Substitutions in a minibinder against a DUF7832 domain

The target is a DUF7832 domain-containing protein from Parenemella sanctibonifatiensis, possibly just one domain of it. Every structure and effect on binding below is a model's presumably reasonable estimate, not a measurement.

Target: MTSKFDDMDWHLGGDDFPDDLPEEAAATHIGMYFTWLVERGLVGEDLVREHGAALDQVRSGQLRGSGFIVDQCDGQLLAQYLTEVGAAFTEHVYDSYLEEYGNWGDPNVNIYALPDNDETYSEVQDLLDSRFAEWDPS

Starting design: SRLTRREVFKIIERQIALPLVKPLRRAGLSVVETGQVMHELDPVINRIVDRILDILRRRFGIKPDQ

Predicted structure:
């Protein structure tokens, strides 16, 4: 069972991360995924107990999911942050999520340069809602 | 700043596994493939962490938080 699904540092270590982007850009796709988990009630009790106020800020839009990941999660998406269902789904979908993230726009855009905004999130939400419905139809 | 098992794991993972990311990516591994290597290292890292915690507990009486 995977204990860590993603880490900003895995992306920062690659030659495909642009030199002219801030390091926080490595967290955008992680934060989009995390925001989706929050909105679908898939974050676990430990995270709610430790970081409930910040989670409320993510839900309200006062804090970007990337900001939560950087500030509260040390740049990591850990299985321990998620419900049992959330962790199982993430185990199932996350590799394909990494491959598919950004494939809905301009193919010449570096995925780390995608804007951290509601337009990008709309594409992520559509993708993940579709994959979740296929995985857990009940 | 409490010493927790989670913090010890994070320290060890960042010192041993994380420095491999750049060489693995340069060797041609994708982000996905690099993550798979890191996942396969989890049991090894946990054994190192467990050893550290055991030394702390047995020899120095320190019981880190979970």
């Amino acid at each position: 069972m995977t204990s860590k699904f993603d880490d900003m540092d895995w992306h920062l270590g690659g030659d495909d991360f642009p030199d002219d982007l801030p390091e926080e850009a490595a967290a955008t796709h992680i934060g989009m995924y995390f925001t989706w988990l929050v909105e679908r009630g898939l974050v676990g009790e430990d995270l709610v107990r430790e970081h409930g106020a910040a989670l409320d800020q993510v839900r309200s839009g006062q804090l970007r999911g990337s900001g939560f990941i950087v500030d509260q999660c040390d740049g990591q998406l850990l299985a321990q942050y998620l419900t049992e269902v959330g962790a199982a789904f993430t185990e199932h979908v996350y590799d394909s999520y990494l491959e598919e993230y950004g494939n809905w726009g301009d193919p010449n855009v570096n995925i780390y340069a995608l804007p951290d905004n509601d337009e990008t999130y709309s594409e992520v939400q559509d993708l993940l809602d579709s994959r979740f419905a296929e995985w857990d139809p009940s | 700043s409490r010493l927790t098992r989670r913090e010890v794991f994070k320290i060890i993972e960042r010192q041993i596994a994380l420095p491999l990311v750049k060489p693995l990516r340069r060797a041609g591994l994708s982000v996905v493939e690099t993550g798979q290597v890191m996942h396969e290292l989890d049991p090894v890292i946990n054994r190192i962490v467990d050893r550290i915690l055991d030394i702390l507990r047995r020899r120095f009486g320190i019981k880190p938080d979970q």

The starting design is a 66-residue minibinder with two helices. The model cannot place it reliably on the target, so its contacts are unknown. Each variant makes one substitution in the reference, the best binder so far, which is initially the starting design.

Variant 1. Val31→Glu puts a negative charge on the binder's second helix, replacing a small nonpolar residue with no assignable contacts. The binder with Glu31 is a weaker predicted hit than the reference. Its placement stays uncertain, though the position may suit a nonpolar side chain better.

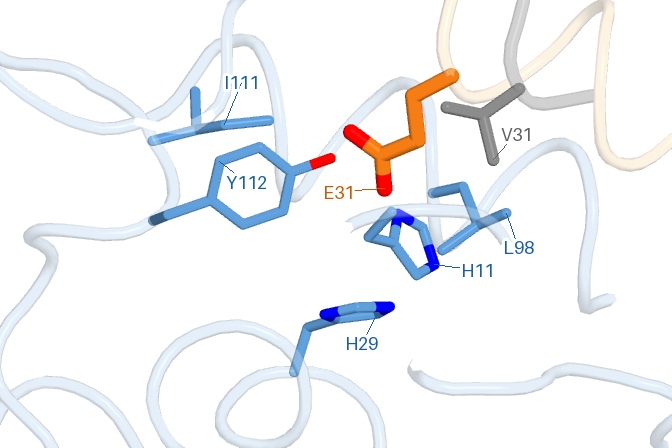
Val31→Glu near target His11, Leu98 and Tyr112, with the old side chain gray, the new one orange and target residues blue. Here and below, any dashes link polar atoms that lie close in one sampled model; the description keeps to bonds found in a majority of the models.

Variant 2. Val32→Arg makes the neighboring valine, also without known partners, long and positive. Given Arg32, the model would expect essentially unaltered binding. No dependable pose appears, and the valine stays.

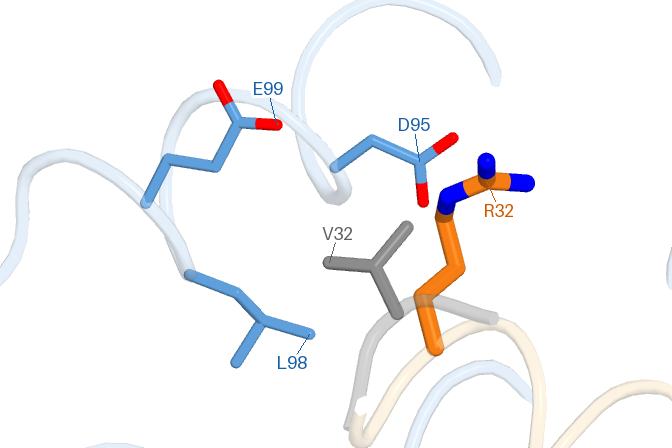
Val32→Arg near target Asp95, Leu98 and Glu99.

Variant 3. Arg25→Glu reverses a charge on the first helix, where contacts are unresolved. Carrying Glu25, the binder forms a predicted interaction that roughly matches that of the reference. With the binder still unplaced, the sign of this charge seems to matter little.

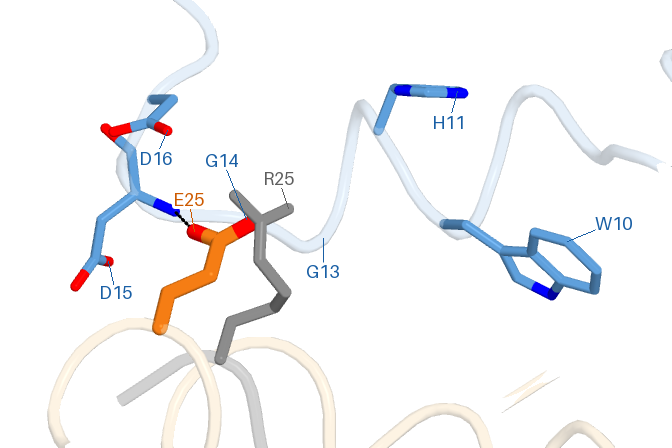
Arg25→Glu near target Gly14, Asp15 and Asp16.

Variant 4. Val31→Gln tries a polar but uncharged replacement for the valine. Here the substitution lowers predicted binding, again without a settled pose. Since glutamine and glutamate both fare worse, the cost may lie in polarity or length rather than charge alone.

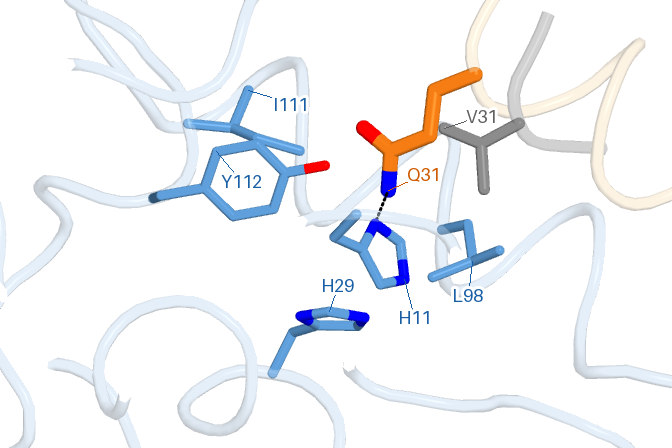
Val31→Gln near target His11, Leu98 and Tyr112.

Variant 5. Arg25→Leu exchanges the first-helix arginine for a hydrophobic residue. It seems from the model that this variant binds less strongly than the reference. There are no trustworthy contacts to explain why, but the tolerance of glutamate suggests that the position prefers a polar side chain.

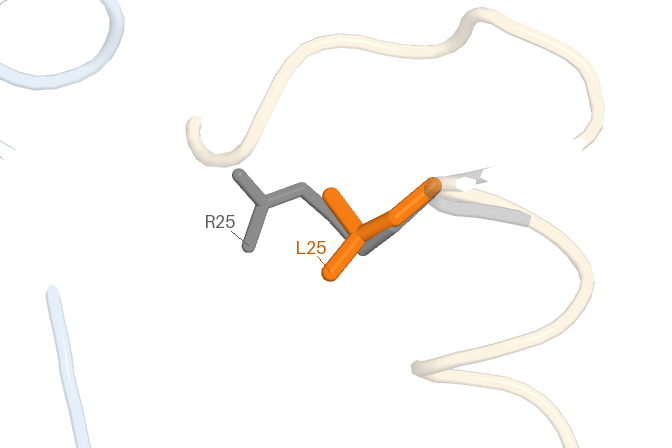
Arg25→Leu, with the old binder laid onto the new pose and no target residue close enough to draw.

Variant 6. Gln66→Asn shortens the binder's last residue, in a loop with no established contacts. Against the target, the variant is predicted to perform on par with the reference. The pose remains undefined, and so mild a change at a chain end probably alters little.

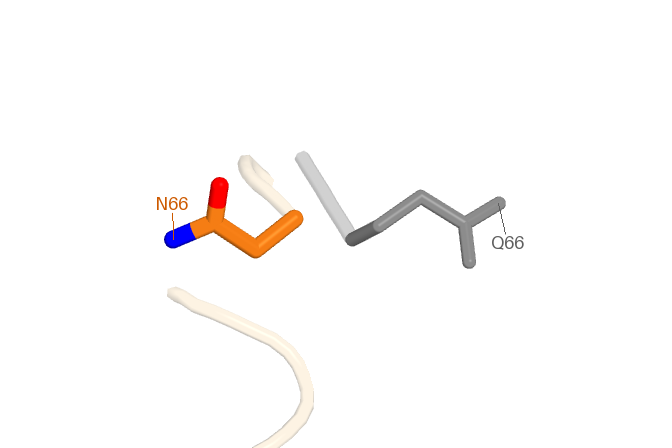
Gln66→Asn, with no target residue close enough to draw.

Variant 7. Lys10→Ala removes a positive charge, its partners undetermined, from the first helix. The binder with Ala10 is computed to be a hit comparable to the reference. It is still not firmly docked, so this says little about the lysine's role in a complex.

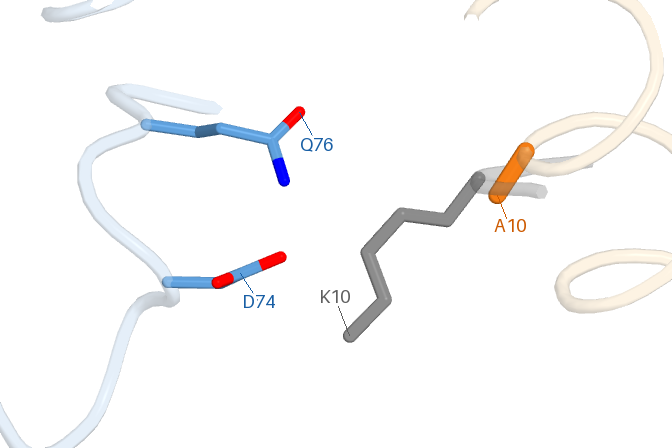
Lys10→Ala near target Asp74 and Gln76.

Variant 8. Val31→Ile enlarges the valine slightly while keeping it branched and nonpolar. Given Ile31, the model would expect binding to stay about the same. Although the pose is uncertain, the substitutions at this position together suggest a preference for hydrophobic residues.

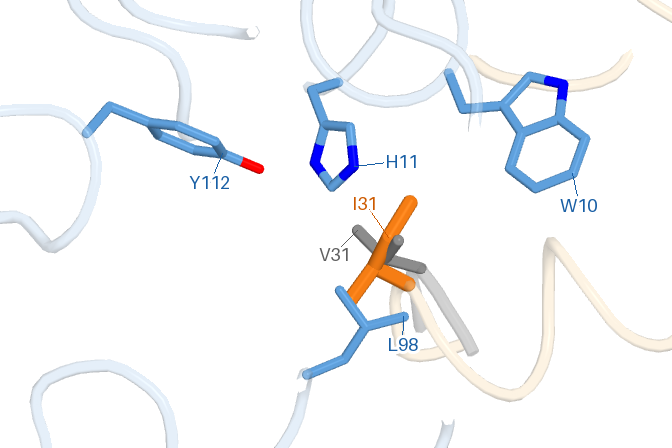
Val31→Ile near target Trp10, Leu98 and Tyr112.

Variant 9. Lys22→His replaces a first-helix lysine, with no identifiable partner, by a shorter, mostly neutral ring. Carrying His22, the binder is expected to interact about as well as the reference. No clear binding mode emerges, and the starting design remains the reference.

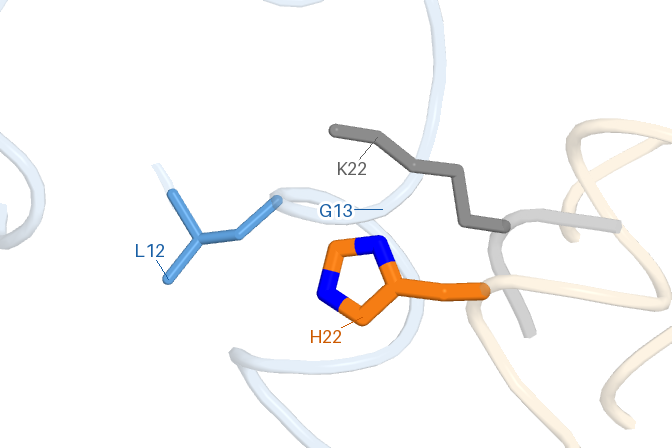
Lys22→His near target Leu12 and Gly13.

Variant 10. Arg59→His alters a residue late in the second helix, likewise without defined contacts. Here the substitution keeps predicted binding steady. The model still cannot settle on a placement, and the arginine is retained.

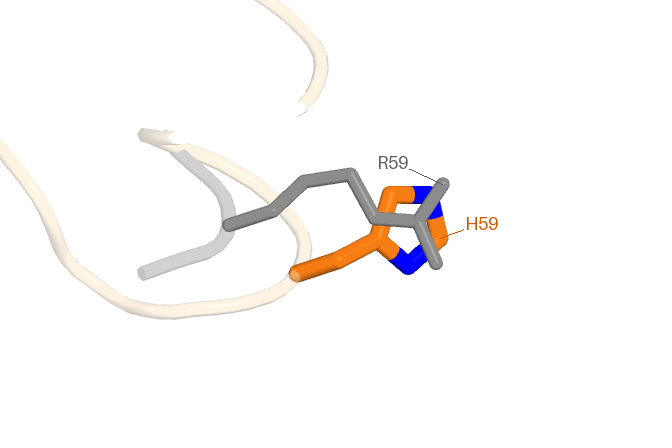
Arg59→His, with no target residue close enough to draw.

Variant 11. His39→Arg puts a longer, positive side chain on the second helix, where the histidine has no reliable contacts. It seems from the prediction that this variant binds far more strongly than the reference. A well-defined complex appears. Arg39 lies against the target's Phe5 and Trp10, hydrogen-bonds to the backbone of Phe5 and forms a salt bridge with target Asp95. Arginine probably anchors the binder because its flat, charged tip can both rest on aromatic rings and donate hydrogen bonds. This variant becomes the reference.

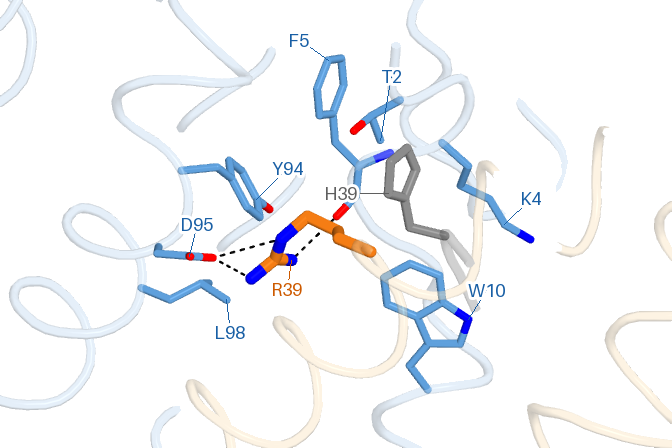
His39→Arg near target Phe5, Trp10 and Asp95.

Variant 12. Gln36→His changes a residue one helical turn from Arg39 that rests against target Asp95. Against the target, the variant is predicted to perform far worse than the reference. His36 hydrogen-bonds to Asp95, and binder Arg14 gains a salt bridge with target Asp74, but binder Lys22 loses its packing and salt bridge with target Asp15. The stiffer ring may shift the binder, though these changes do not clearly explain so large a drop. Gln36 stays.

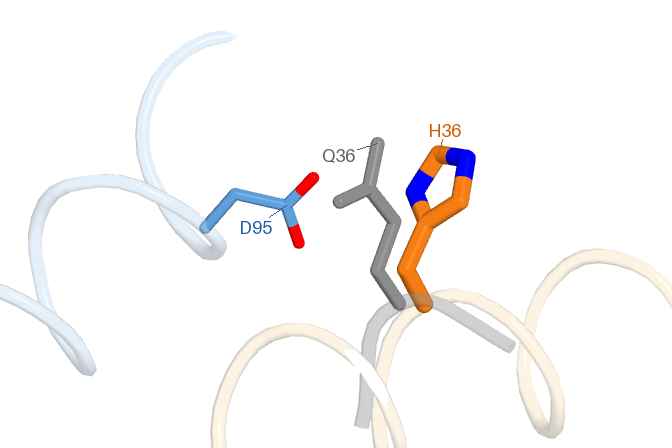
Gln36→His beside target Asp95.

Variant 13. Asp42→Met replaces a second-helix aspartate that touches the target's Thr2 and Ser3 and hydrogen-bonds to Ser3 and to the backbone of Ser3 and Lys4. The binder with Met42 is a stronger predicted hit than the reference. Methionine gives up those bonds and nestles against target Lys4 and Trp10. Binder Arg39 adds packing and a backbone hydrogen bond with target Thr2, while binder Leu18 loses contact with target Trp10. Covering the tryptophan and the lysine's hydrocarbon stem likely outweighs the lost polar bonds, and shedding a negative charge may help against this acidic target. The reference now carries Arg39 and Met42.

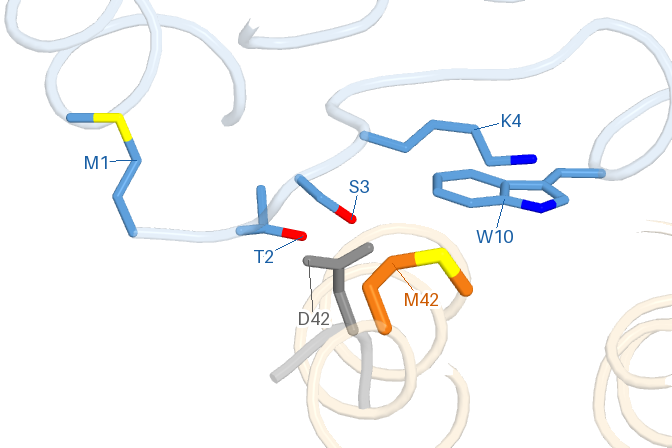
Asp42→Met near target Thr2, Ser3, Lys4 and Trp10.

Variant 14. Arg39→Phe puts an aromatic ring in place of the arginine that engages target Thr2, Phe5, Trp10 and Asp95. Given Phe39, the model would expect greatly diminished binding. The complex loses its defined pose. As histidine also leaves the binder unplaced, a ring is apparently not enough, and the site probably needs arginine's reach, charge and hydrogen bonding. Arg39 is kept.

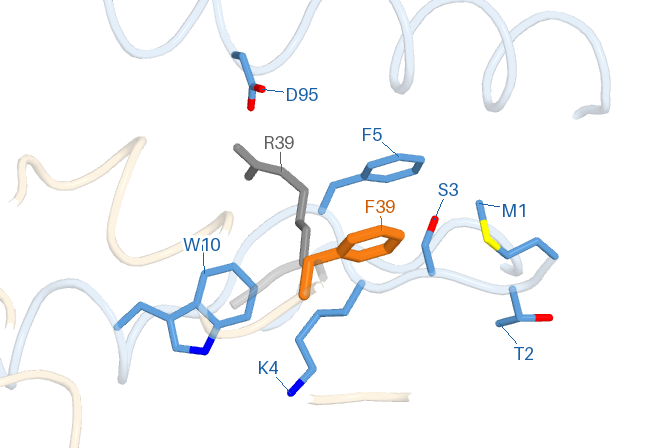
Arg39→Phe near target Phe5, Trp10 and Asp95.

Variant 15. Gly35→Val adds a side chain where the second helix only grazes target Trp10. Carrying Val35, the binder forms a modelled interaction that about matches that of the reference. The valine packs against target Trp10 and Leu98, so there is room for it, but valine's modest helix propensity may offset the added contact. The glycine stays.

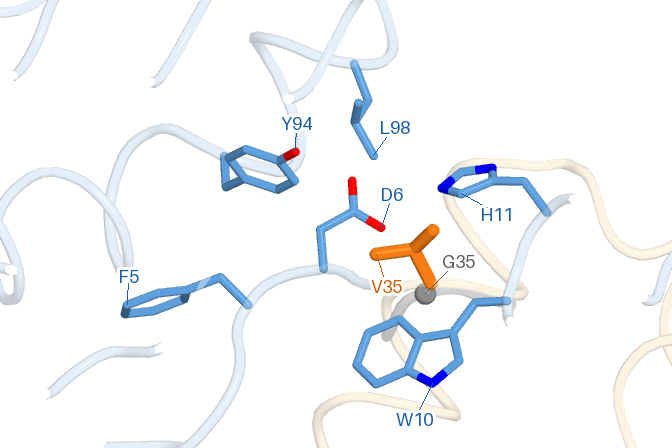
Gly35→Val near target Phe5, Trp10 and Leu98.

Variant 16. Ile62→Leu swaps isomers in the binder's terminal loop, which makes no lasting contact with the target. Here the substitution leaves predicted binding much as it is. Leucine also stays clear of the target, which likely explains the indifference, and it is not adopted.

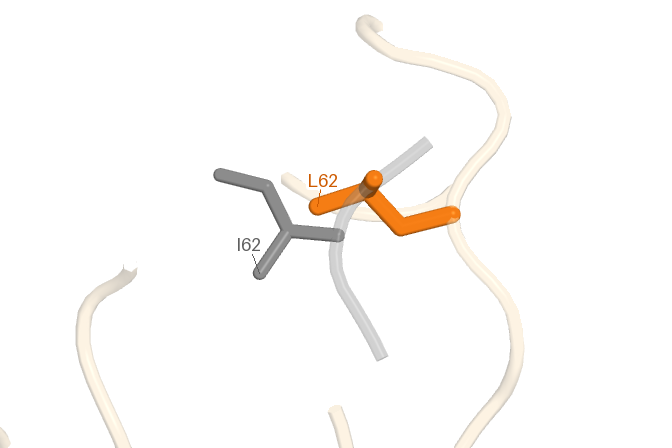
Ile62→Leu, with no target residue close enough to draw.

Variant 17. Lys10→Arg keeps the charge of a residue that forms a salt bridge with target Asp74. It seems from the model that this variant binds about as strongly as the reference. Arg10 bridges to target Asp7, Asp9 and Asp74, hydrogen-bonds to the backbone of Asp74 and touches target Gln76, but also approaches the target's positive Lys4. That repulsion, and the modest value of water-exposed salt bridges, may cancel the gains. Lys10 is retained.

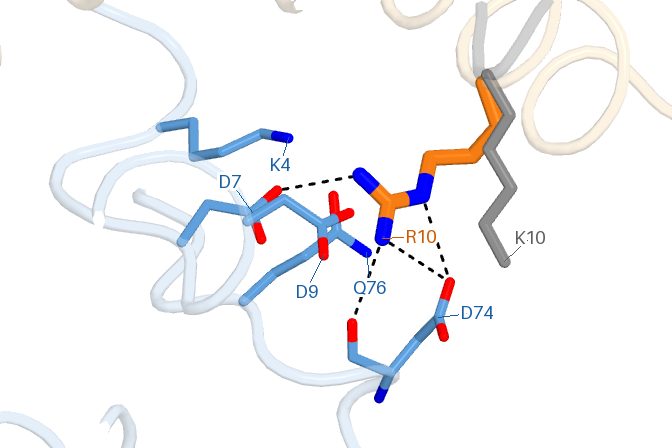
Lys10→Arg near target Lys4, Asp7, Asp9 and Asp74.

The best design is variant 13, which carries His39→Arg and Asp42→Met. It has a confidently modelled interface and is predicted to bind far better than the starting design.

Final design: SRLTRREVFKIIERQIALPLVKPLRRAGLSVVETGQVMRELMPVINRIVDRILDILRRRFGIKPDQ

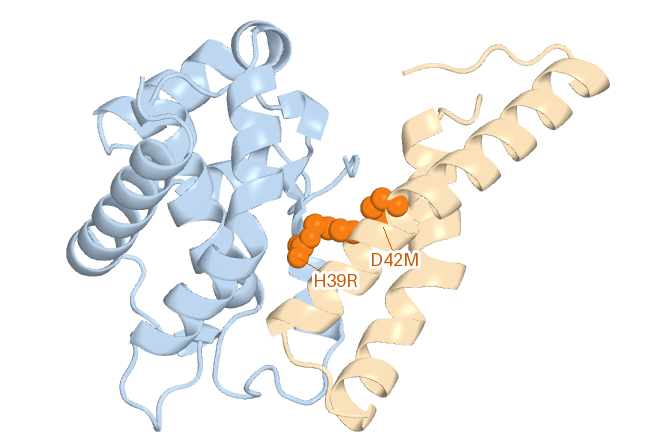
The whole final complex, with the target pale blue, the binder pale orange and side chains that differ from the start as orange spheres.

The predictions favor a binder that covers the target's Trp10 and meets the surrounding aspartates with positive charge. Arginine at binder position 39 matters most, joining target Phe5, Trp10 and Asp95. Flexible, nonpolar methionine at 42 is preferred to aspartate, and binder Val21 and Met38 also cover the tryptophan. Position 36 favors glutamine, which in the final model both packs against and hydrogen-bonds to target Asp95.

Around this core, binder Arg6 and Lys10 pair with target Asp74, Lys22 and Arg26 with target Asp15, Arg25 with target Asp16, and Glu13 with target Lys4. These pairs are less well tested, since positions 22 and 25 are varied only before a pose emerges.

The predictions argue most strongly against histidine or phenylalanine at binder position 39 and histidine at 36. More tentatively, they disfavor polar residues at 31 and leucine at 25. Extra contacts alone, as with binder Val35 or Arg10, bring no clear predicted gain.